Student: What is the target?

Tutor: It is PqqD, coenzyme PQQ synthesis protein D, from Nocardiopsis.

Student: Here are the starting sequences, numbered sequentially along each chain rather than by an antibody scheme.

Target: MTGFTPAPGVRYAGTDDGAMLLDLSAGKFFGLNPTAATMWRFLACGTSPEETALRLASDLGVSAEQLVEDVRSLTAALLDRGLLSEEVSAP

Nanobody: QVQLVESGGGLVQAGGSLRLSCAASERTYSGYAMGWFRQAPGKEREFVAAIGWSGDRTDYADSVKGRFTISRDNNKNTISLQMNSLKPEDTAVYYCAATVLSDLPRSREDVDHWGQGTQVTVSS

A model of the two together, with the target as the first chain:
């Protein structure tokens, strides 16, 4: 399965209220609330959106089906902004 | 799938006021920065106002500063735009905009979700 990795030049900084992603190549930063920051940490380590949602659903006490749509939406936004890259594993 | 639903548009005389609202159709758990854009006939969709996911940061287009106020109800995933001292040049379709990142959506490229739009018409 194709996983994800942070795009080149993207830095993560945790905060008390979530996290910041810094895109050094674009000179921009993006805020993540605490839930989105947790999603990022799973996605950035290669966890699928579906597994990320399952892990967070029990912690939040909510439906995994609703949460998976949030994770997929975050993933799509991160890819579109060049903050995540799809990792194509080579043998 | 999140959907953004605008309400509150209509016809108003110049100098009047309107309040637009935008609600997400489903609850989201990663926060949204949200905002308003507008598009007059024959023009490009332009930025109006934005508000951060926590409500702490706001930004406005110069043409609406002092007349429009954006606000956010974090408990209901709802934002509002209070539009005072309306002018005929404010006539446009107003679109709710959201991003899953906390960055303020000041340009179309920042927006991940759009609403269907609501018409605001300001007569002379």
């Amino acid at each position: 399965m194709t996983g994800f990795t942070p795009a080149p030049g993207v830095r993560y900084a945790g905060t008390d209220d979530g996290a910041m992603l810094l895109d050094l190549s674009a000179g921009k930063f993006f805020g993540l609330n605490p839930t989105a920051a947790t999603m990022w940490r799973f996605l950035a380590c290669g966890t699928s959106p579906e597994e990320t949602a399952l892990r967070l659903a029990s912690d939040l006490g909510v439906s995994a089906e609703q949460l998976v749509e949030d994770v997929r939406s975050l993933t799509a936004a991160l890819l579109d902004r060049g903050l995540l890259s799809e990792e194509v594993s080579a043998p | 799938q999140v959907q953004l639903v605008e309400s509150g548009g209509g016809l108003v005389q110049a100098g009047g006021s309107l309040r637009l609202s935008c609600a997400a159709s489903e609850r989201t758990y990663s926060g949204y920065a949200m905002g308003w854009f507008r598009q007059a006939p024959g023009k490009e969709r332009e930025f109006v106002a934005a508000i951060g996911w926590s409500g702490d940061r706001t930004d406005y287009a110069d043409s609406v500063k002092g007349r429009f106020t954006i606000s956010r109800d974090n408990n209901k995933n709802t934002i509002s735009l209070q539009m005072n001292s309306l002018k005929p040049e404010d006539t446009a379709v107003y679109y709710c905009a959201a991003t899953v990142l906390s960055d303020l959506p000041r340009s179309r490229e920042d927006v991940d979700h759009w609403g269907q739009g609501t018409q605001v018409t300001v007569s002379s």

Where is the site?

Tutor: It spans the target's Phe29 to Leu32 strand, neighboring Asn33, and helical residues including Thr35, Asp70, Ser73, Leu74, Ala77 and Arg81. All structures and outcomes here are computed predictions, not measurements.

Student: What do the nanobody substitutions Y29F, D103N and D112M do?

Tutor: Together they are predicted to strengthen binding, giving a new incumbent. In CDR1, Phe29 packs against target Leu60 and Leu67, losing tyrosine's backbone hydrogen bonds. In CDR3, Asn103 leaves target Phe30, and Met112 trades a salt bridge with target Arg81 for packing on Ser73 and Ala77. Credit cannot be divided.

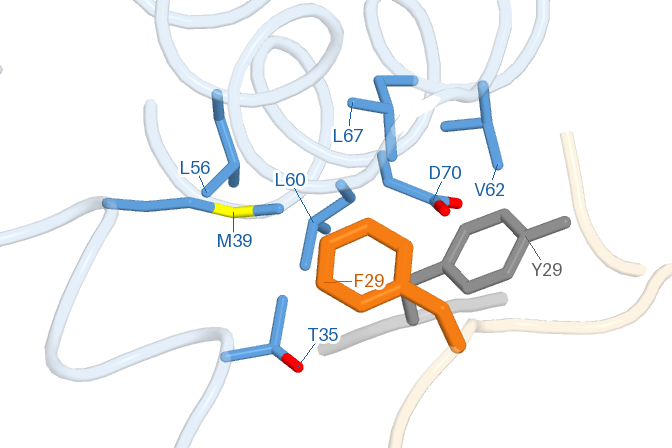
Y29F near target Leu60 and Leu67, with the old side chain gray, the new orange and target residues blue. In every panel, a dashed line is a polar contact in that particular model; some don't hold up in repeat predictions, and the text doesn't count them.

Student: And W53R, D56G and V100R?

Tutor: Predicted binding weakens, with no reliable pose. The incumbent's Trp53, in CDR2, contacts target Asp17, Leu32 and Asn33, while Val100, in CDR3, meets Asn33 and Ala36; Asp56 has no steady partner. The charged arginines may disrupt that packing.

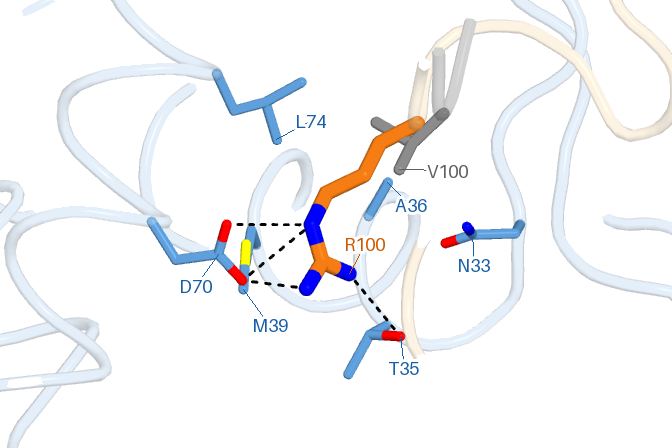
V100R near target Asn33, Ala36 and Leu74.

Student: What about F29A, S30H and V100S?

Tutor: They are predicted to weaken binding greatly, and the pose is uncertain. Alanine and serine remove nonpolar bulk from positions 29 and 100, while histidine replaces a CDR1 serine that hydrogen-bonds to target Thr35. Any could contribute.

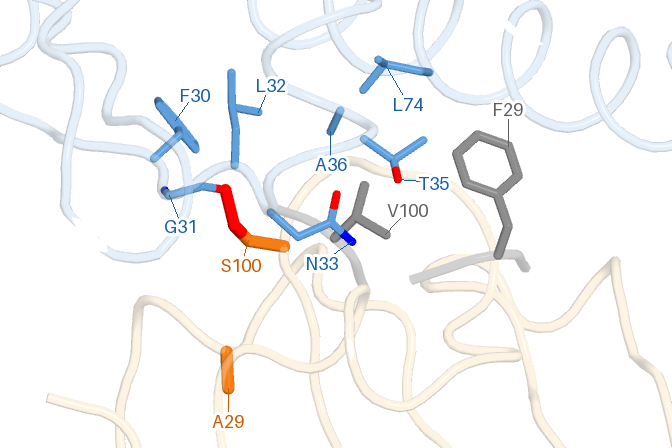
V100S and F29A with target Asn33, Thr35 and Ala36.

Student: Suppose W53R and V100R come with M112D?

Tutor: Modelled binding weakens sharply, without a dependable pose. Besides replacing Trp53 and Val100, this removes methionine's packing on target Ser73 and Ala77. Both arginine-bearing variants fare poorly, but neither separates the two arginines.

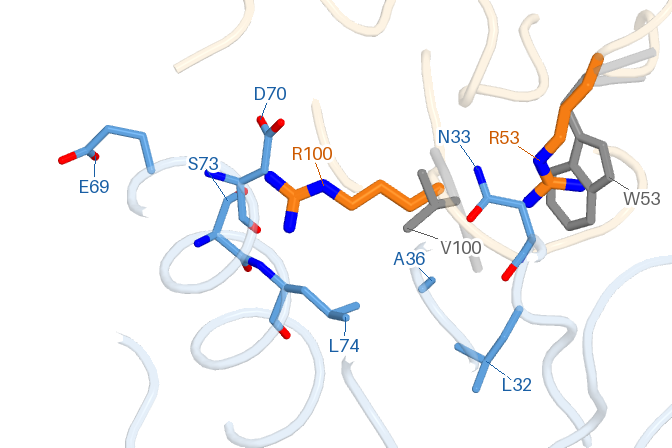
V100R and W53R laid onto the earlier design's pose, near target Leu32, Asn33 and Leu74.

Student: And V100E alone?

Tutor: It is predicted to weaken binding severely, leaving the placement unresolved. Valine packs against target Asn33 and Ala36 and shares a backbone hydrogen bond with Asn33. In this arrangement, a longer, charged side chain may not fit.

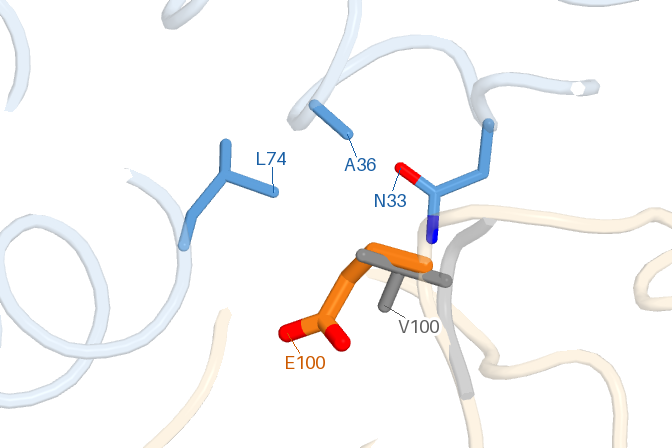
V100E near target Asn33, Ala36 and Leu74.

Student: How does L101V fare?

Tutor: Predicted binding weakens greatly, and no trustworthy pose emerges. Leu101, in CDR3, packs on target Arg81 and bonds to Gly31 backbone to backbone. Valine is also hydrophobic, but shorter and branched nearer the backbone, so shape probably matters.

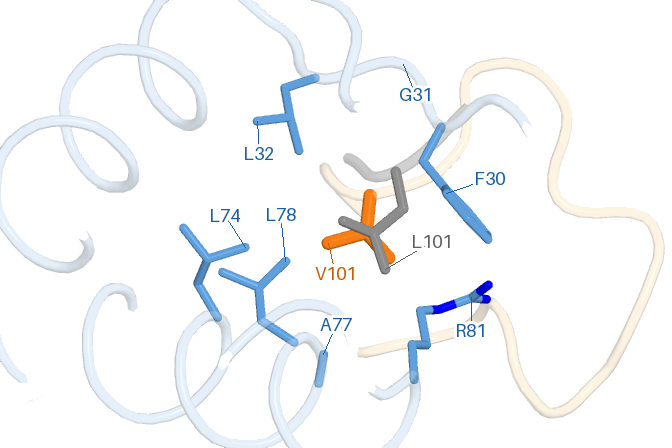
L101V near target Gly31 and Arg81.

Student: What about F29V, V100E, R108P and M112D?

Tutor: This combination is predicted to strengthen binding and becomes the incumbent. Val29 retains target Leu60 and Leu67 and adds Thr35. Glu100 now lies against target Ser73, Leu74 and Ala77, and Asp112 regains the Arg81 salt bridge. Position 108 has no steady contact either way, while nanobody Arg27 pairs with target Asp70. The changed surroundings may explain why glutamate is now tolerated.

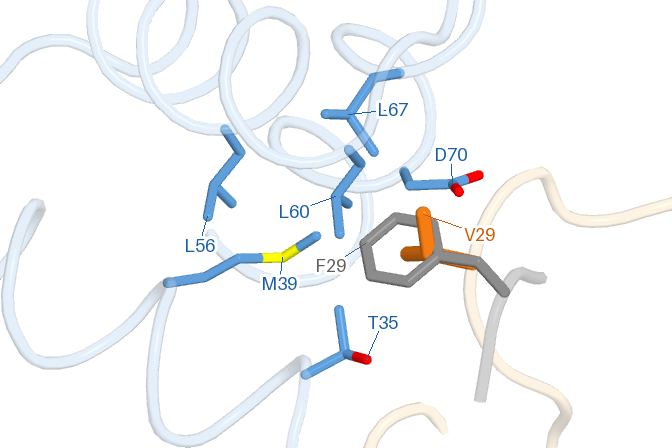
F29V near target Thr35, Leu60 and Leu67.

Student: And D110N?

Tutor: It weakens predicted binding. This CDR3 position keeps its backbone hydrogen bond to target Arg81, but nanobody Arg27 loses target Asp70. Removing negative charge near Arg81 might matter; the local contacts do not explain the result.

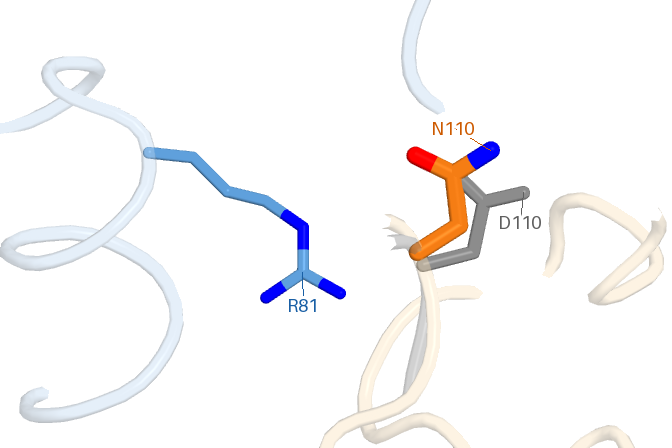
D110N beside target Arg81.

Student: What does L101P do?

Tutor: Binding is expected to weaken drastically, with no credible pose. Leucine packs between target Phe30 and Arg81; proline has less reach and constrains the backbone, which probably spoils that fit.

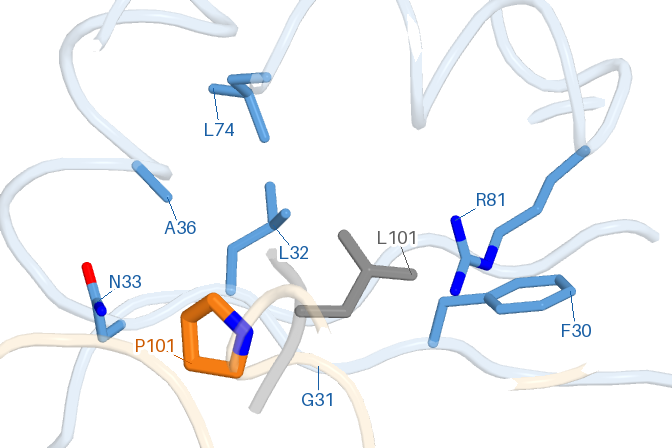
L101P laid onto the earlier design's pose, near target Phe30 and Arg81.

Student: And D112E?

Tutor: The prediction is that it weakens binding greatly. Glutamate keeps the salt bridge to target Arg81 and adds packing on Ala77, but CDR1's Arg27 and Thr28 lose contacts with target Asp70 and Val62. The extra length may shift the nanobody.

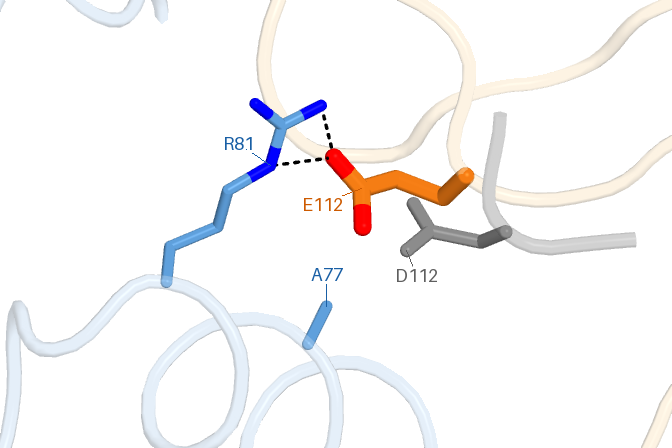
D112E near target Ala77 and Arg81.

Student: How about L101T?

Tutor: It is predicted to weaken binding sharply, and the nanobody cannot be placed reliably. Threonine is short and polar, so it probably cannot replace leucine against target Phe30 and Arg81.

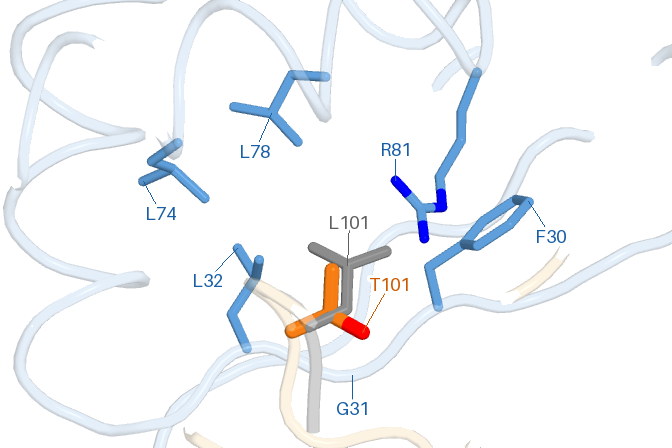
L101T laid onto the earlier design's pose, near target Phe30, Leu74 and Arg81.

Student: What about T99Q, L101Y, E109D and D112R?

Tutor: Computed binding weakens severely, with no settled pose. In the incumbent, all these CDR3 positions meet target Arg81: Thr99 by hydrogen bond, Leu101 by packing, Glu109 marginally and Asp112 by salt bridge. Arg112 could repel it, though no substitution is isolated.

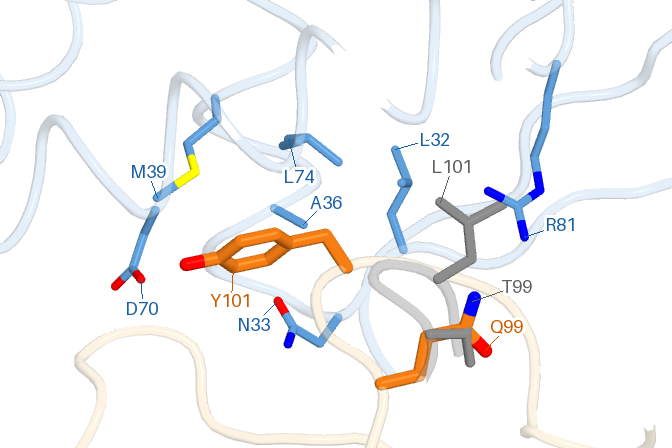
L101Y and T99Q with target Leu32, Leu74 and Arg81.

Student: And R27N, N103F and D112E?

Tutor: These are predicted to weaken binding greatly, leaving the pose in doubt. Asn27 cannot form arginine's salt bridge with target Asp70, and Phe103 lacks the amide with which asparagine bonds to the backbone of target Phe29 and Gly31. D112E was already costly alone.

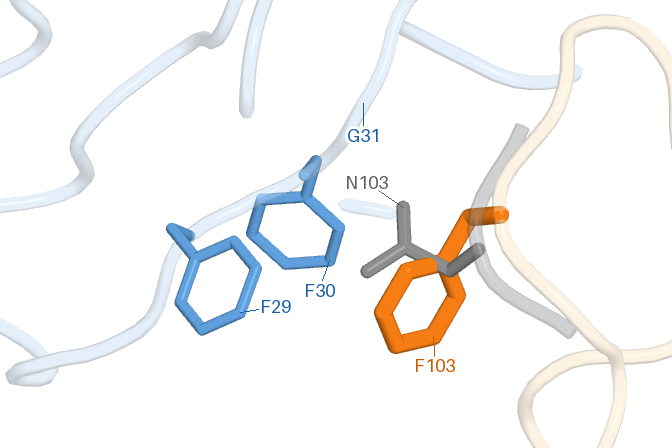
N103F laid onto the earlier design's pose, beside target Phe29, Phe30 and Gly31.

Student: What does E100P do?

Tutor: It is predicted to strengthen binding and is carried forward. Proline packs on the same target Ser73, Leu74 and Ala77, plausibly stiffening CDR3 while removing a charge from a largely nonpolar patch. Nanobody Tyr32 and His113 gain hydrogen bonds to target Asp70 and Ser73 respectively, though Thr99 loses its bond to Arg81.

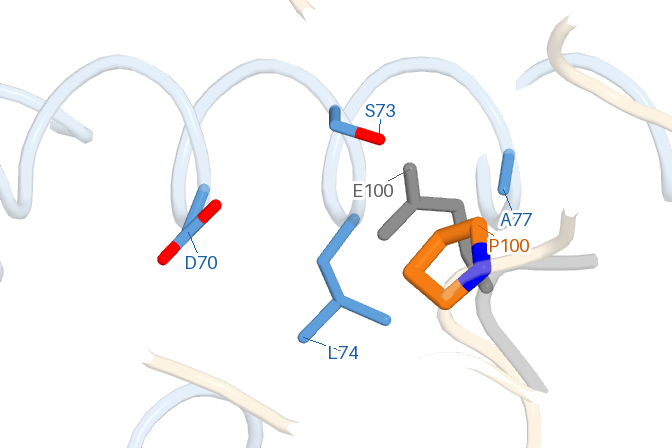
E100P against target Ser73, Leu74 and Ala77.

Student: How about V29F, L101F and S102G?

Tutor: Modelled binding weakens greatly. Phe101 reaches further, adding target Leu32, Ala77, Leu78 and Leu83, so more contact need not help. Gly102 keeps its backbone pairing with target Gly31 but loses serine's side-chain hydrogen bonds, and Phe29 keeps target Val62 but loses the backbone bond to Asp70. The cause remains unresolved.

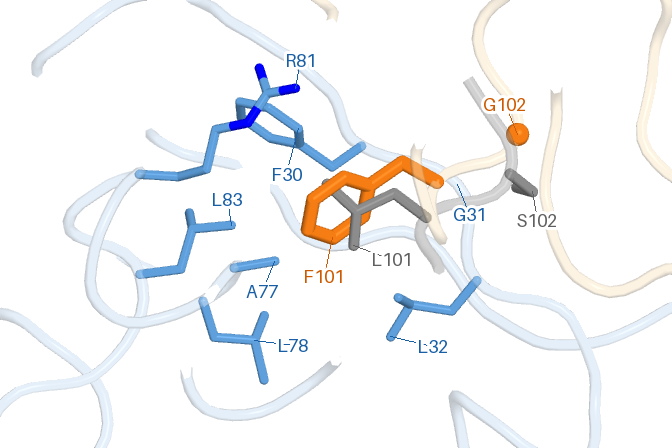
L101F and S102G near target Phe30, Gly31, Leu32 and Arg81.

Student: And V29Y, W53V, P100L and D112Q?

Tutor: They are predicted to weaken binding markedly. Tyr29 packs more widely but loses the backbone bond to target Asp70. Val53 loses target Pro34, Leu100 leaves Ser73 and Ala77 while bonding to Asn33, and Gln112 exchanges the Arg81 salt bridge for a hydrogen bond to Ser73. Nanobody Leu101 also leaves target Phe30, suggesting a displaced CDR3.

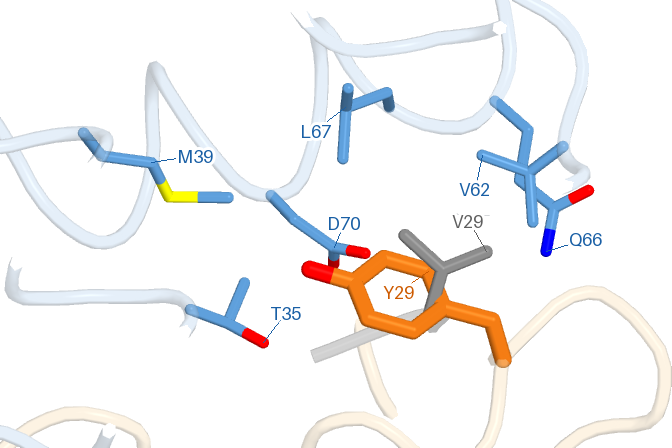
V29Y near target Thr35, Val62, Leu67 and Asp70.

Student: What about Y32F, P100G, N103D and D110L?

Tutor: Predicted binding weakens drastically, with no convincing pose. Phe32 lacks the hydroxyl for bonding to target Asp70 and Ser73, glycine removes proline's packing and rigidity, Asp103 lacks asparagine's side-chain donor, and Leu110 removes a charge near target Arg81. Their effects cannot be separated.

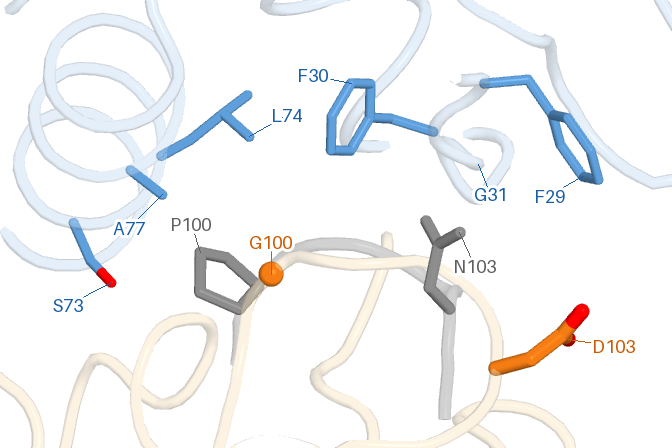
P100G and N103D laid onto the earlier design's pose, near target Phe30, Gly31 and Leu74.

Student: And N103L?

Tutor: It is predicted to weaken binding greatly, and no secure pose results. Asparagine packs on target Phe30 and hydrogen-bonds to the backbone of Phe29 and Gly31. Leucine is similar in size but nonpolar, which suggests those bonds matter here.

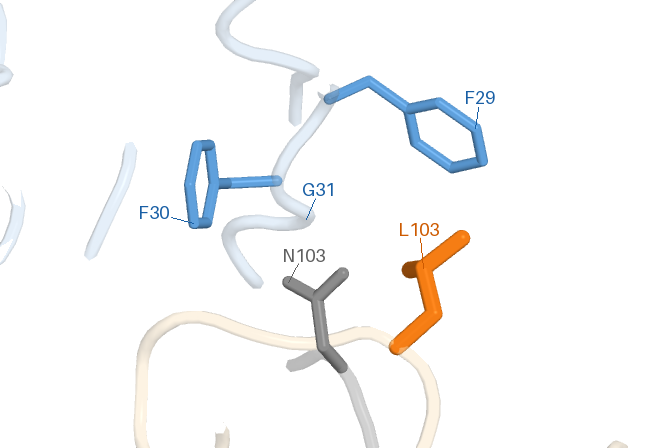
N103L beside target Phe29, Phe30 and Gly31.

Student: Which design is best overall?

Tutor: The E100P variant, predicted to bind far more strongly than the start, with a confidently modelled interface. Its net substitutions are Y29V, V100P, D103N and R108P.

Final nanobody: QVQLVESGGGLVQAGGSLRLSCAASERTVSGYAMGWFRQAPGKEREFVAAIGWSGDRTDYADSVKGRFTISRDNNKNTISLQMNSLKPEDTAVYYCAATPLSNLPRSPEDVDHWGQGTQVTVSS

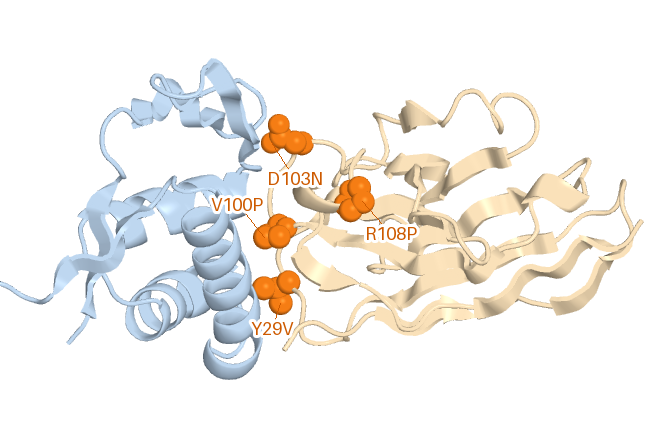
The final complex, with the target pale blue, the nanobody pale orange and side chains that differ from the start as orange spheres.

Student: So what does this target want from a binder?

Tutor: The predictions favor a CDR3 that joins the target's strand to its helix. Compact Pro100 suits target Ser73, Leu74 and Ala77, and Leu101 fits between Phe30 and Arg81. Small polar Ser102 and Asn103 hydrogen-bond to the strand's backbone, while Asp110 and Asp112 sit by target Arg81. Nanobody Val29, Tyr32 and Trp53 add packing and hydrogen bonds, though their individual contributions are untested.

The predictions disfavor valine, threonine or proline at 101, leucine at 103, asparagine at 110 and glutamate at 112. Context matters too: Glu100 is costly alone yet tolerated in combination, and Met112 appears in an improved variant without the salt bridge.